# Modelling a nanobody interface on a bacterial nucleotidyltransferase domain

The starting design is a 126-residue nanobody set against a bacterial polymerase beta nucleotidyltransferase domain-containing protein. All structures and binding effects described here are computed, not measured.

Target sequence: MDINNAIKILSESGCKEIFLFGSLVNGNFTNKSDIDIAVNGIKANEYFKILGKLIFSLNNSVDLVDLDENSRFVKFLLKKEELIRVA

Starting nanobody: QVQLVESGGGPVEAGGSLRLSCAASGRTSSINNMAWFRQAPGKEREFLSVLILGIDYTSIADSVKGRFTMSRDPAKITVYLQMNGLKPEDTAVYYCAASEGKSTPIFRYLELIEDWGQGTQVTVSS

Here is the predicted structure of the unmutated complex.
Amino acid sequence: MDINNAIKILSESGCKEIFLFGSLVNGNFTNKSDIDIAVNGIKANEYFKILGKLIFSLNNSVDLVDLDENSRFVKFLLKKEELIRVA
Amino acid sequence: QVQLVESGGGPVEAGGSLRLSCAASGRTSSINNMAWFRQAPGKEREFLSVLILGIDYTSIADSVKGRFTMSRDPAKITVYLQMNGLKPEDTAVYYCAASEGKSTPIFRYLELIEDWGQGTQVTVSS
């Protein structure tokens, strides 16, 4: 089960909090949907290593957002999307 | 400070192939992701593919999977879109985009993307 595997990988990578958003939260999820995940508490230099683990371990396409990134996108996401904490 | 220049478009017969290029220049060290889009007349800009530079990984939209392939030049920030089996419905302006942020979901939010190329026209005749 991809969601449980993603949570395991992220927890083992040292993430503090793990959230889902997008189609998983708004009830539109299909087996072709992206798994949209947002996290905090990871080191910036480990982002791509963690993303690579997720991409190559999961069947669904996965997106990973680092909530600690100081970017317009993260600000937009926090204002516009519902984040549901799962760990 | 990042410039994106697409090339390789033009007329092509149905069933034919084209290879598009997008060369990045300027402050290219700040780019984390590059993507291809297209926009047919009267339609919204459609996502086609993304390259995540940090892990050298490409992903392609289901609508063109098996026909289009994204790749990069390992020596410079240049990406390609190889388009095979072209159909009249592939007629569009093809755009390259780049993101400085790490997160690829930004490409679903077109108004947040700051770095676009000028586009290159692909016209597929029947």
């Amino acid at each position: 089960m991809d969601i449980n595997n993603a949570i395991k990988i992220l927890s083992e990578s040292g993430c503090k909090e793990i959230f889902l958003f997008g189609s998983l939260v708004n009830g539109n999820f299909t087996n072709k949907s992206d798994i949209d995940i947002a996290v905090n508490g990871i080191k910036a230099n480990e982002y791509f290593k963690i993303l690579g683990k997720l991409i190559f371990s999961l069947n669904n396409s996965v997106d990973l957002v680092d909530l600690d990134e100081n970017s317009r996108f993260v600000k937009f996401l926090l204002k516009k999307e519902e984040l549901i904490r799962v760990a | 400070q990042v410039q994106l220049v697409e090339s390789g478009g033009g007329p092509v017969e149905a069933g034919g192939s084209l290879r598009l290029s997008c060369a990045a220049s300027g402050r290219t060290s700040s780019i984390n992701n590059m993507a291809w889009f297209r926009q047919a007349p009267g339609k919204e800009r459609e996502f086609l593919s993304v390259l995540i530079l940090g892990i050298d990984y490409t992903s392609i939209a289901d609508s063109v999977k098996g026909r289009f392939t994204m790749s990069r030049d390992p020596a410079k920030i240049t990406v390609y879109l190889q388009m095979n089996g072209l159909k009249p419905e592939d007629t569009a302006v093809y755009y390259c985009a780049a993101s400085e942020g790490k997160s690829t979901p930004i490409f679903r939010y077109l108004e947040l993307i700051e770095d676009w190329g000028q586009g290159t026209q692909v016209t597929v005749s029947s």

Numbering is sequential along each chain rather than by an antibody scheme. The binder's N32, in CDR1, and I52, I55 and Y57, in CDR2, cover a hydrophobic helical face formed by target F48, L51, I55 and F56. CDR3 reaches from target Y47 across the aromatic pair F73 and F76 to the acidic group D34, D36 and D63. Each round mutates the running best, initially this design.

## 1. K102R and P105I

Tighter binding is computed for K102R with P105I, both in CDR3. Arginine keeps lysine's packing on target Y47 and F48 and adds salt bridges to target D66 and E69. Isoleucine retains proline's contacts with target D63 and F73 and also reaches F21. Either could contribute, and the pair becomes the running best.

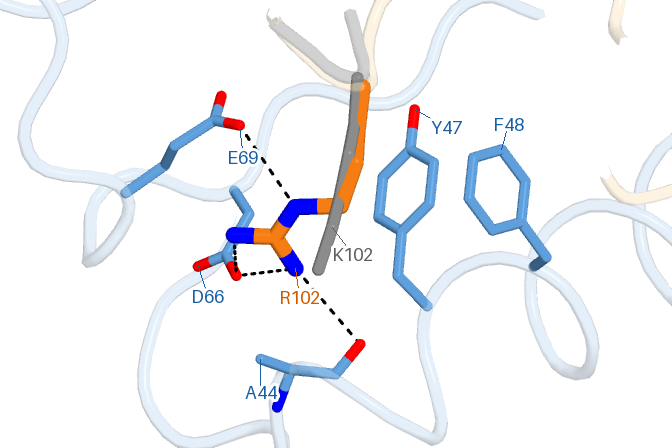
K102R beside target A44, Y47, F48, D66 and E69, with the old side chain gray, the new one orange and target residues blue. Throughout, dashed lines are the polar contacts of just the one model drawn; only those that persist from model to model count as bonds in the text.

## 2. I55D and R102K

The I55D, R102K variant is predicted to lose affinity and is set aside. Aspartate gives up isoleucine's packing on target F48 and L51, and binder N32, I52 and Y57 lose contacts too. Lysine keeps the salt bridges but packs less widely. A charge on the hydrophobic face is the likelier cause, though this round cannot separate the mutations.

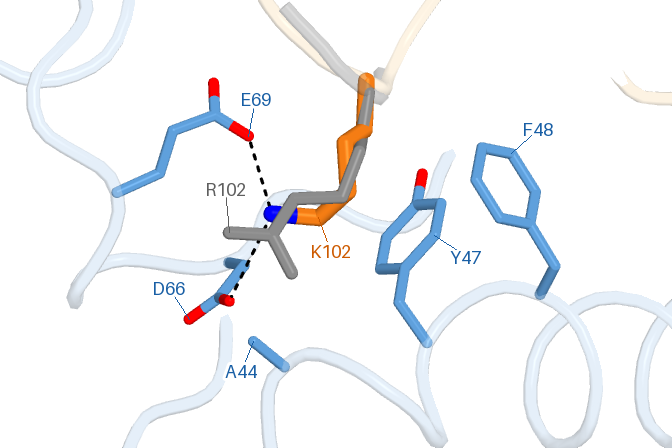
R102K with target A44, Y47, F48, D66 and E69.

## 3. N32S and T104G

For this binder, N32S with T104G greatly hinders predicted binding, and neither is kept. Serine only grazes target F48, against which asparagine packs, and glycine loses threonine's hydrogen bond to target D63. Glycine may also loosen CDR3, but the share of each mutation is unknown.

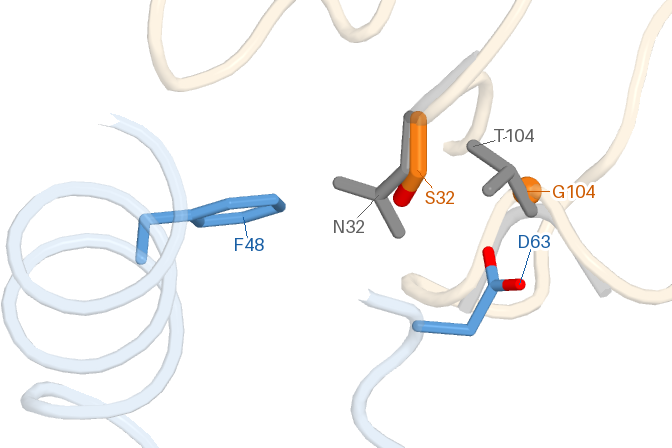
N32S and T104G with target F48 and D63.

## 4. R108I

R108I is classed as strongly affinity-reducing in the prediction and is discarded. Arginine forms salt bridges with target D36 and D63, whereas isoleucine finds no stable contact. A shorter, nonpolar side chain presumably has nothing to offer these clustered carboxylates.

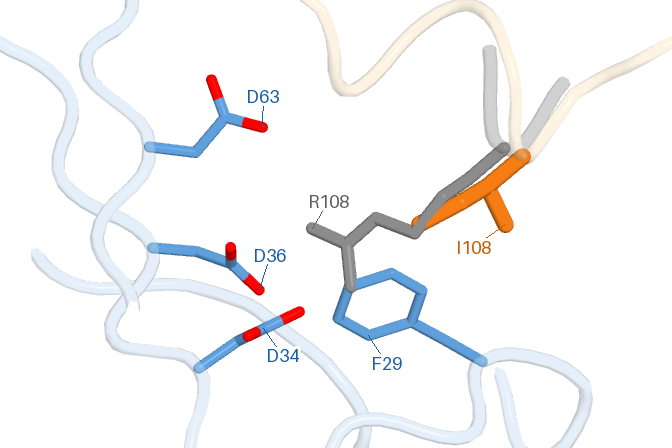
R108I with target F29, D34, D36 and D63.

## 5. R108P

Computed binding for R108P is much weaker, and arginine stays. The variant cannot be placed reliably on the target, so its contacts are uncertain. Like isoleucine, proline removes the charge that pairs with target D36 and D63, and it may also distort the loop.

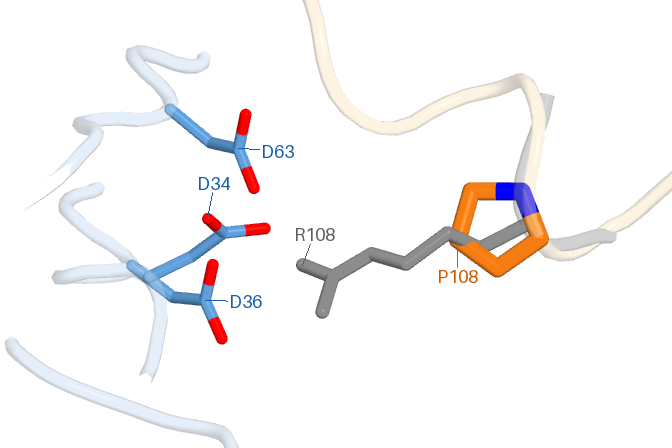
R108P with target D34, D36 and D63.

## 6. R102K and S103G

The R102K, S103G variant is expected to lose much affinity and is not retained. Serine hydrogen-bonds to the backbone of target L64 and packs on V65; glycine does neither, making a backbone hydrogen bond to target Y47 instead. Lysine loses the salt bridge to target E69, and binder R108 trades target D63 for D34. These shifts suggest that CDR3 settles differently.

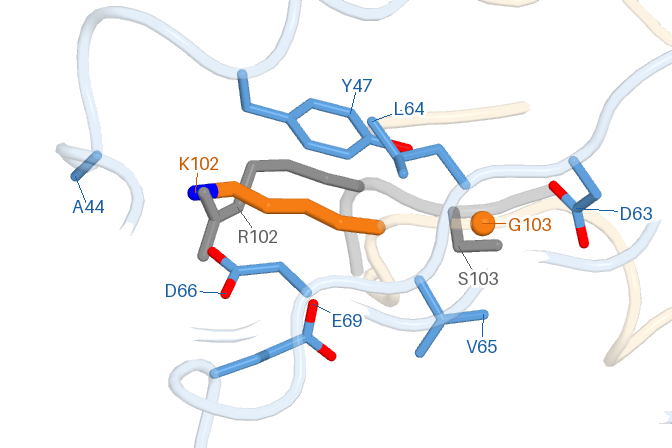
R102K and S103G with target A44, Y47, D63, L64, V65, D66 and E69.

## 7. L112A

In the model, L112A is essentially binding-neutral, so the running best stands. Alanine still touches target F73 and F76, and binder E111 now also meets F76. Leucine's bulk appears dispensable at this CDR3 position.

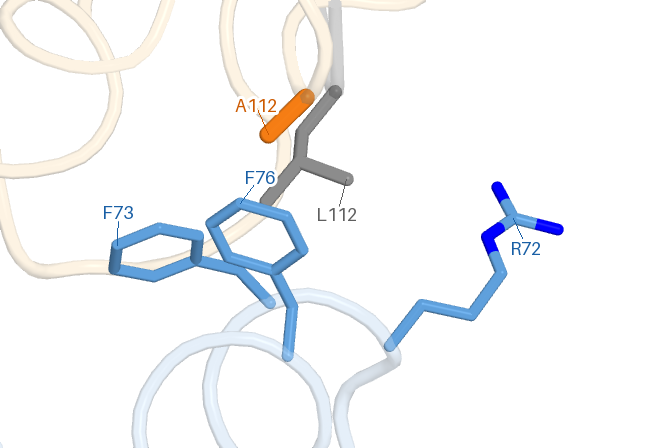
L112A with target R72, F73 and F76.

## 8. R102K

Alone, R102K is predicted to be roughly affinity-neutral and is not adopted. Lysine keeps the salt bridge to target D66 but not E69, and binder T104 loses its hydrogen bond to target D63. This tolerance points to P105I as the main source of the gain in round 1, and to I55D and S103G for the losses in rounds 2 and 6.

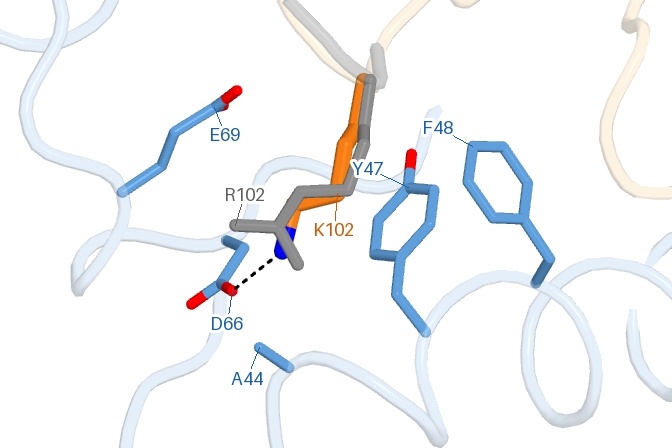
R102K with target A44, Y47, F48, D66 and E69.

## 9. I55T

The calculation gives far weaker binding for I55T, which is dropped. Threonine still touches target F48 but no longer L51, and binder N32, I52 and Y57 again shed contacts. Together with the aspartate variant, this suggests that a sizeable nonpolar residue here supports packing across the helical face.

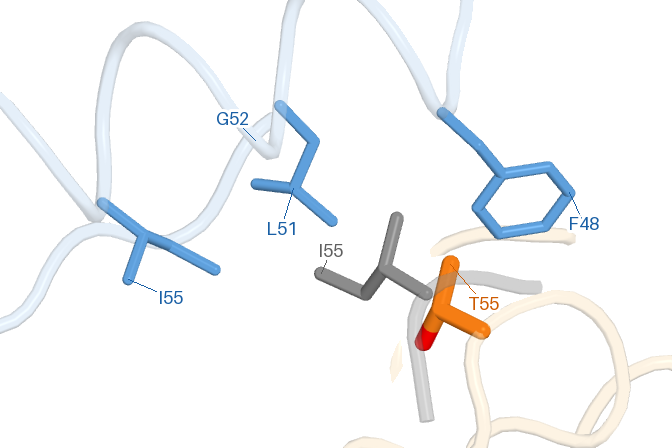
Binder I55T with target F48, L51, G52 and I55.

## 10. G54A and T104V

The G54A, T104V variant gains predicted affinity and becomes the running best. In CDR2, alanine rests against target F48, which glycine scarcely reaches. Valine keeps threonine's branched shape but cannot hydrogen-bond to target D63, while binder R108 regains a salt bridge to target D34. The new packing is a plausible benefit, although neither mutation is tested alone.

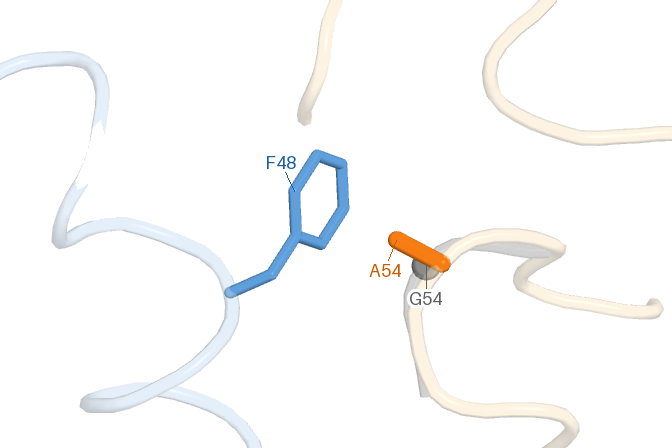
G54A with target F48.

## 11. A54L

A54L hinders modelled binding, so alanine remains. Both side chains pack on target F48, and the contacts do not explain the loss. There may simply be too little room for leucine.

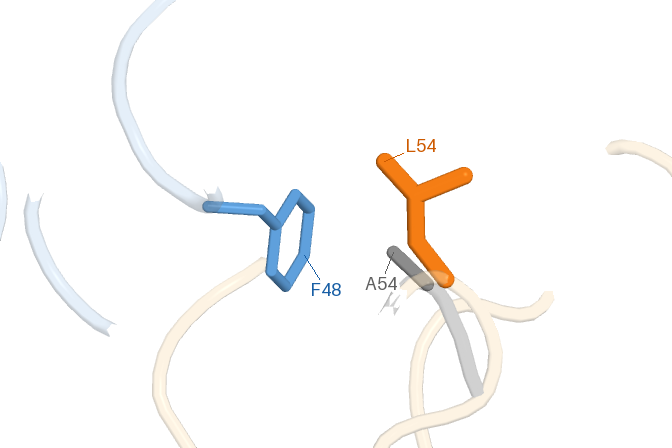
A54L with target F48.

## 12. G101V

G101V is classed as affinity-enhancing by the prediction and is carried forward. Glycine only brushes target E69, whereas valine packs on target F73. Binder S103 also gains contact with that ring, and binder I105 with target D36. Valine probably covers more of the aromatic surface and may steady CDR3.

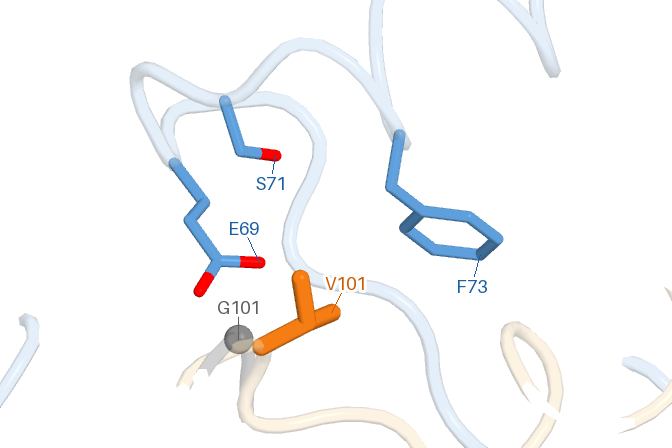
G101V with target E69, S71 and F73.

## 13. Y109N

Weaker binding is computed for Y109N, and tyrosine is retained. Its ring lies against target F73, F76, L77 and K80, and it hydrogen-bonds to target E81. Asparagine keeps only the F76 contact, apparently being too small and polar to span this part of the helix.

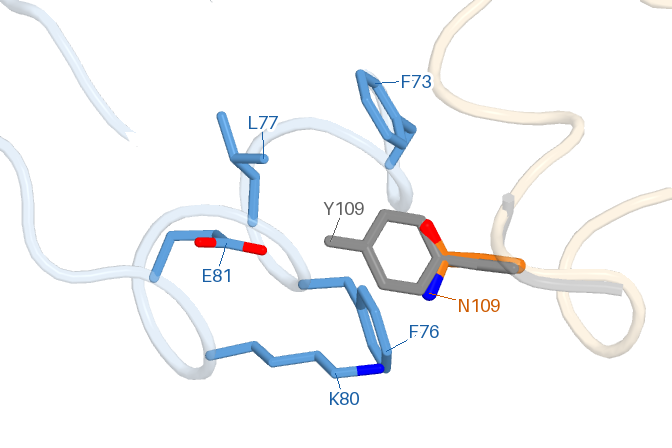
Y109N with target F73, F76, L77, K80 and E81.

## 14. E100L

The E100L variant is expected to keep about the affinity of the running best and does not replace it. Glutamate hardly touches target E69, and leucine makes no lasting contact, though binder V101 now meets E69. The position seems peripheral.

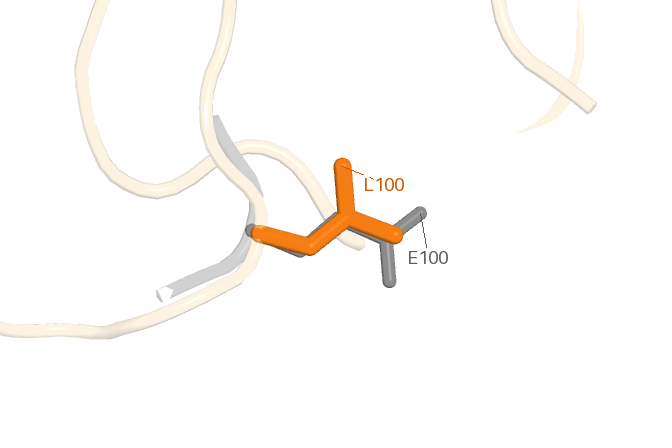
E100L, with no target residue close enough to be drawn.

## 15. R102K and L112E

R102K with L112E has little effect on predicted binding, leaving the running best unchanged. Lysine keeps the salt bridge to target D66 but loses that to E69 and the contacts with A44. Glutamate packs on target F73 and F76 as leucine does, perhaps with its charge facing solvent. Both positions again appear tolerant.

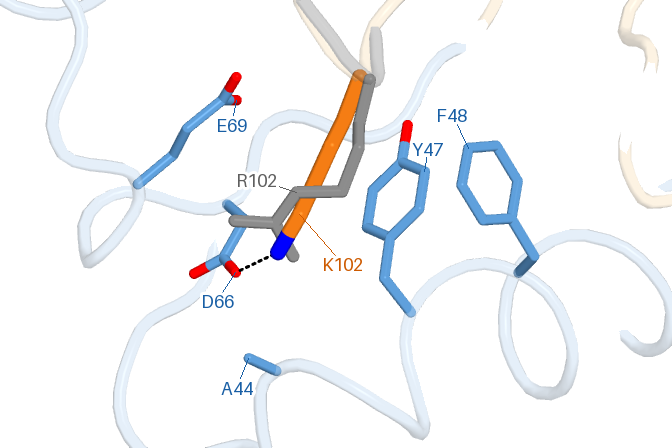
R102K with target A44, Y47, F48, D66 and E69.

## 16. S103N and I106W

The prediction classes S103N with I106W as strongly affinity-reducing, and both are rejected. Asparagine loses serine's hydrogen bond to target L64 and its contact with F73, and its backbone bonds to target Y47, as glycine's does in round 6. Tryptophan still meets target F73, but binder I105 loses both F73 and D36. Either larger side chain could be displacing the loop.

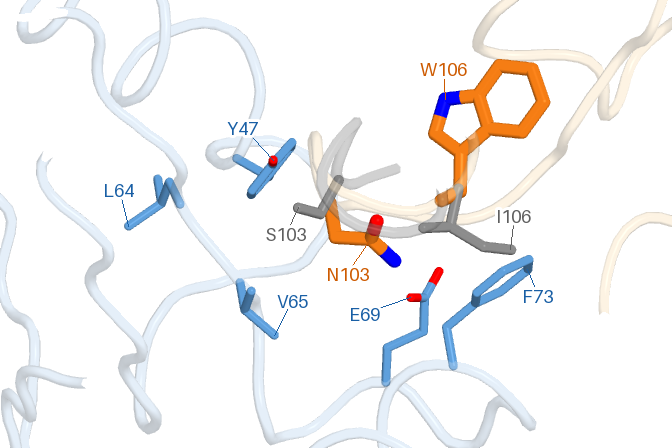
S103N and I106W with target Y47, L64, V65, E69 and F73.

## The resulting design and the target's preferences

The best design overall comes from round 12 and carries G54A, G101V, K102R, T104V and P105I. It is predicted to bind far better than the start, with a confidently modelled interface.

Final nanobody: QVQLVESGGGPVEAGGSLRLSCAASGRTSSINNMAWFRQAPGKEREFLSVLILAIDYTSIADSVKGRFTMSRDPAKITVYLQMNGLKPEDTAVYYCAASEVRSVIIFRYLELIEDWGQGTQVTVSS

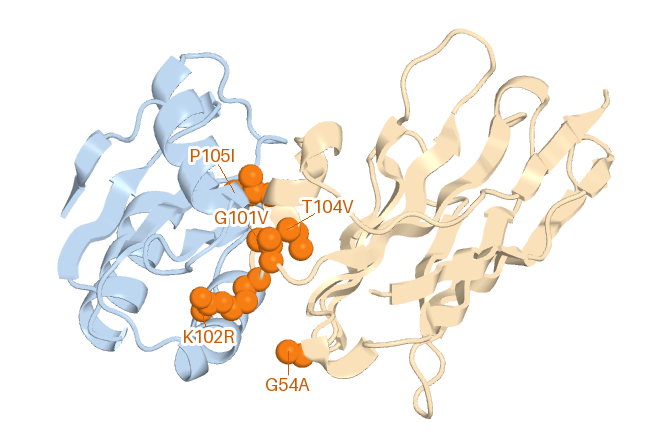
The final complex, with the target pale blue, the binder pale orange and side chains that differ from the start as orange spheres.

On the helical face around target F48 and L51, the predictions favor nonpolar packing, with isoleucine at binder position 55 and the small alanine at 54. Around target F73 and F76, they favor valine at binder position 101, probably isoleucine at 105, and tyrosine at 109, which also reaches target E81.

The target's acidic residues call for positive charge: arginine at binder position 108 for target D34, D36 and D63, and either arginine or lysine at 102 for target D66. Serine at binder position 103 appears to anchor the loop to the backbone of target L64, while 104 needs no hydrogen bond to target D63. Binder positions 100 and 112 tolerate the changes tried.

The predictions argue against polar residues at binder position 55, bulk at 54, a small polar residue at 109 and loss of the charge at 108. Less certainly, since these mutations come in pairs, they also disfavor replacing S103, enlarging I106 or shortening N32 and T104 together.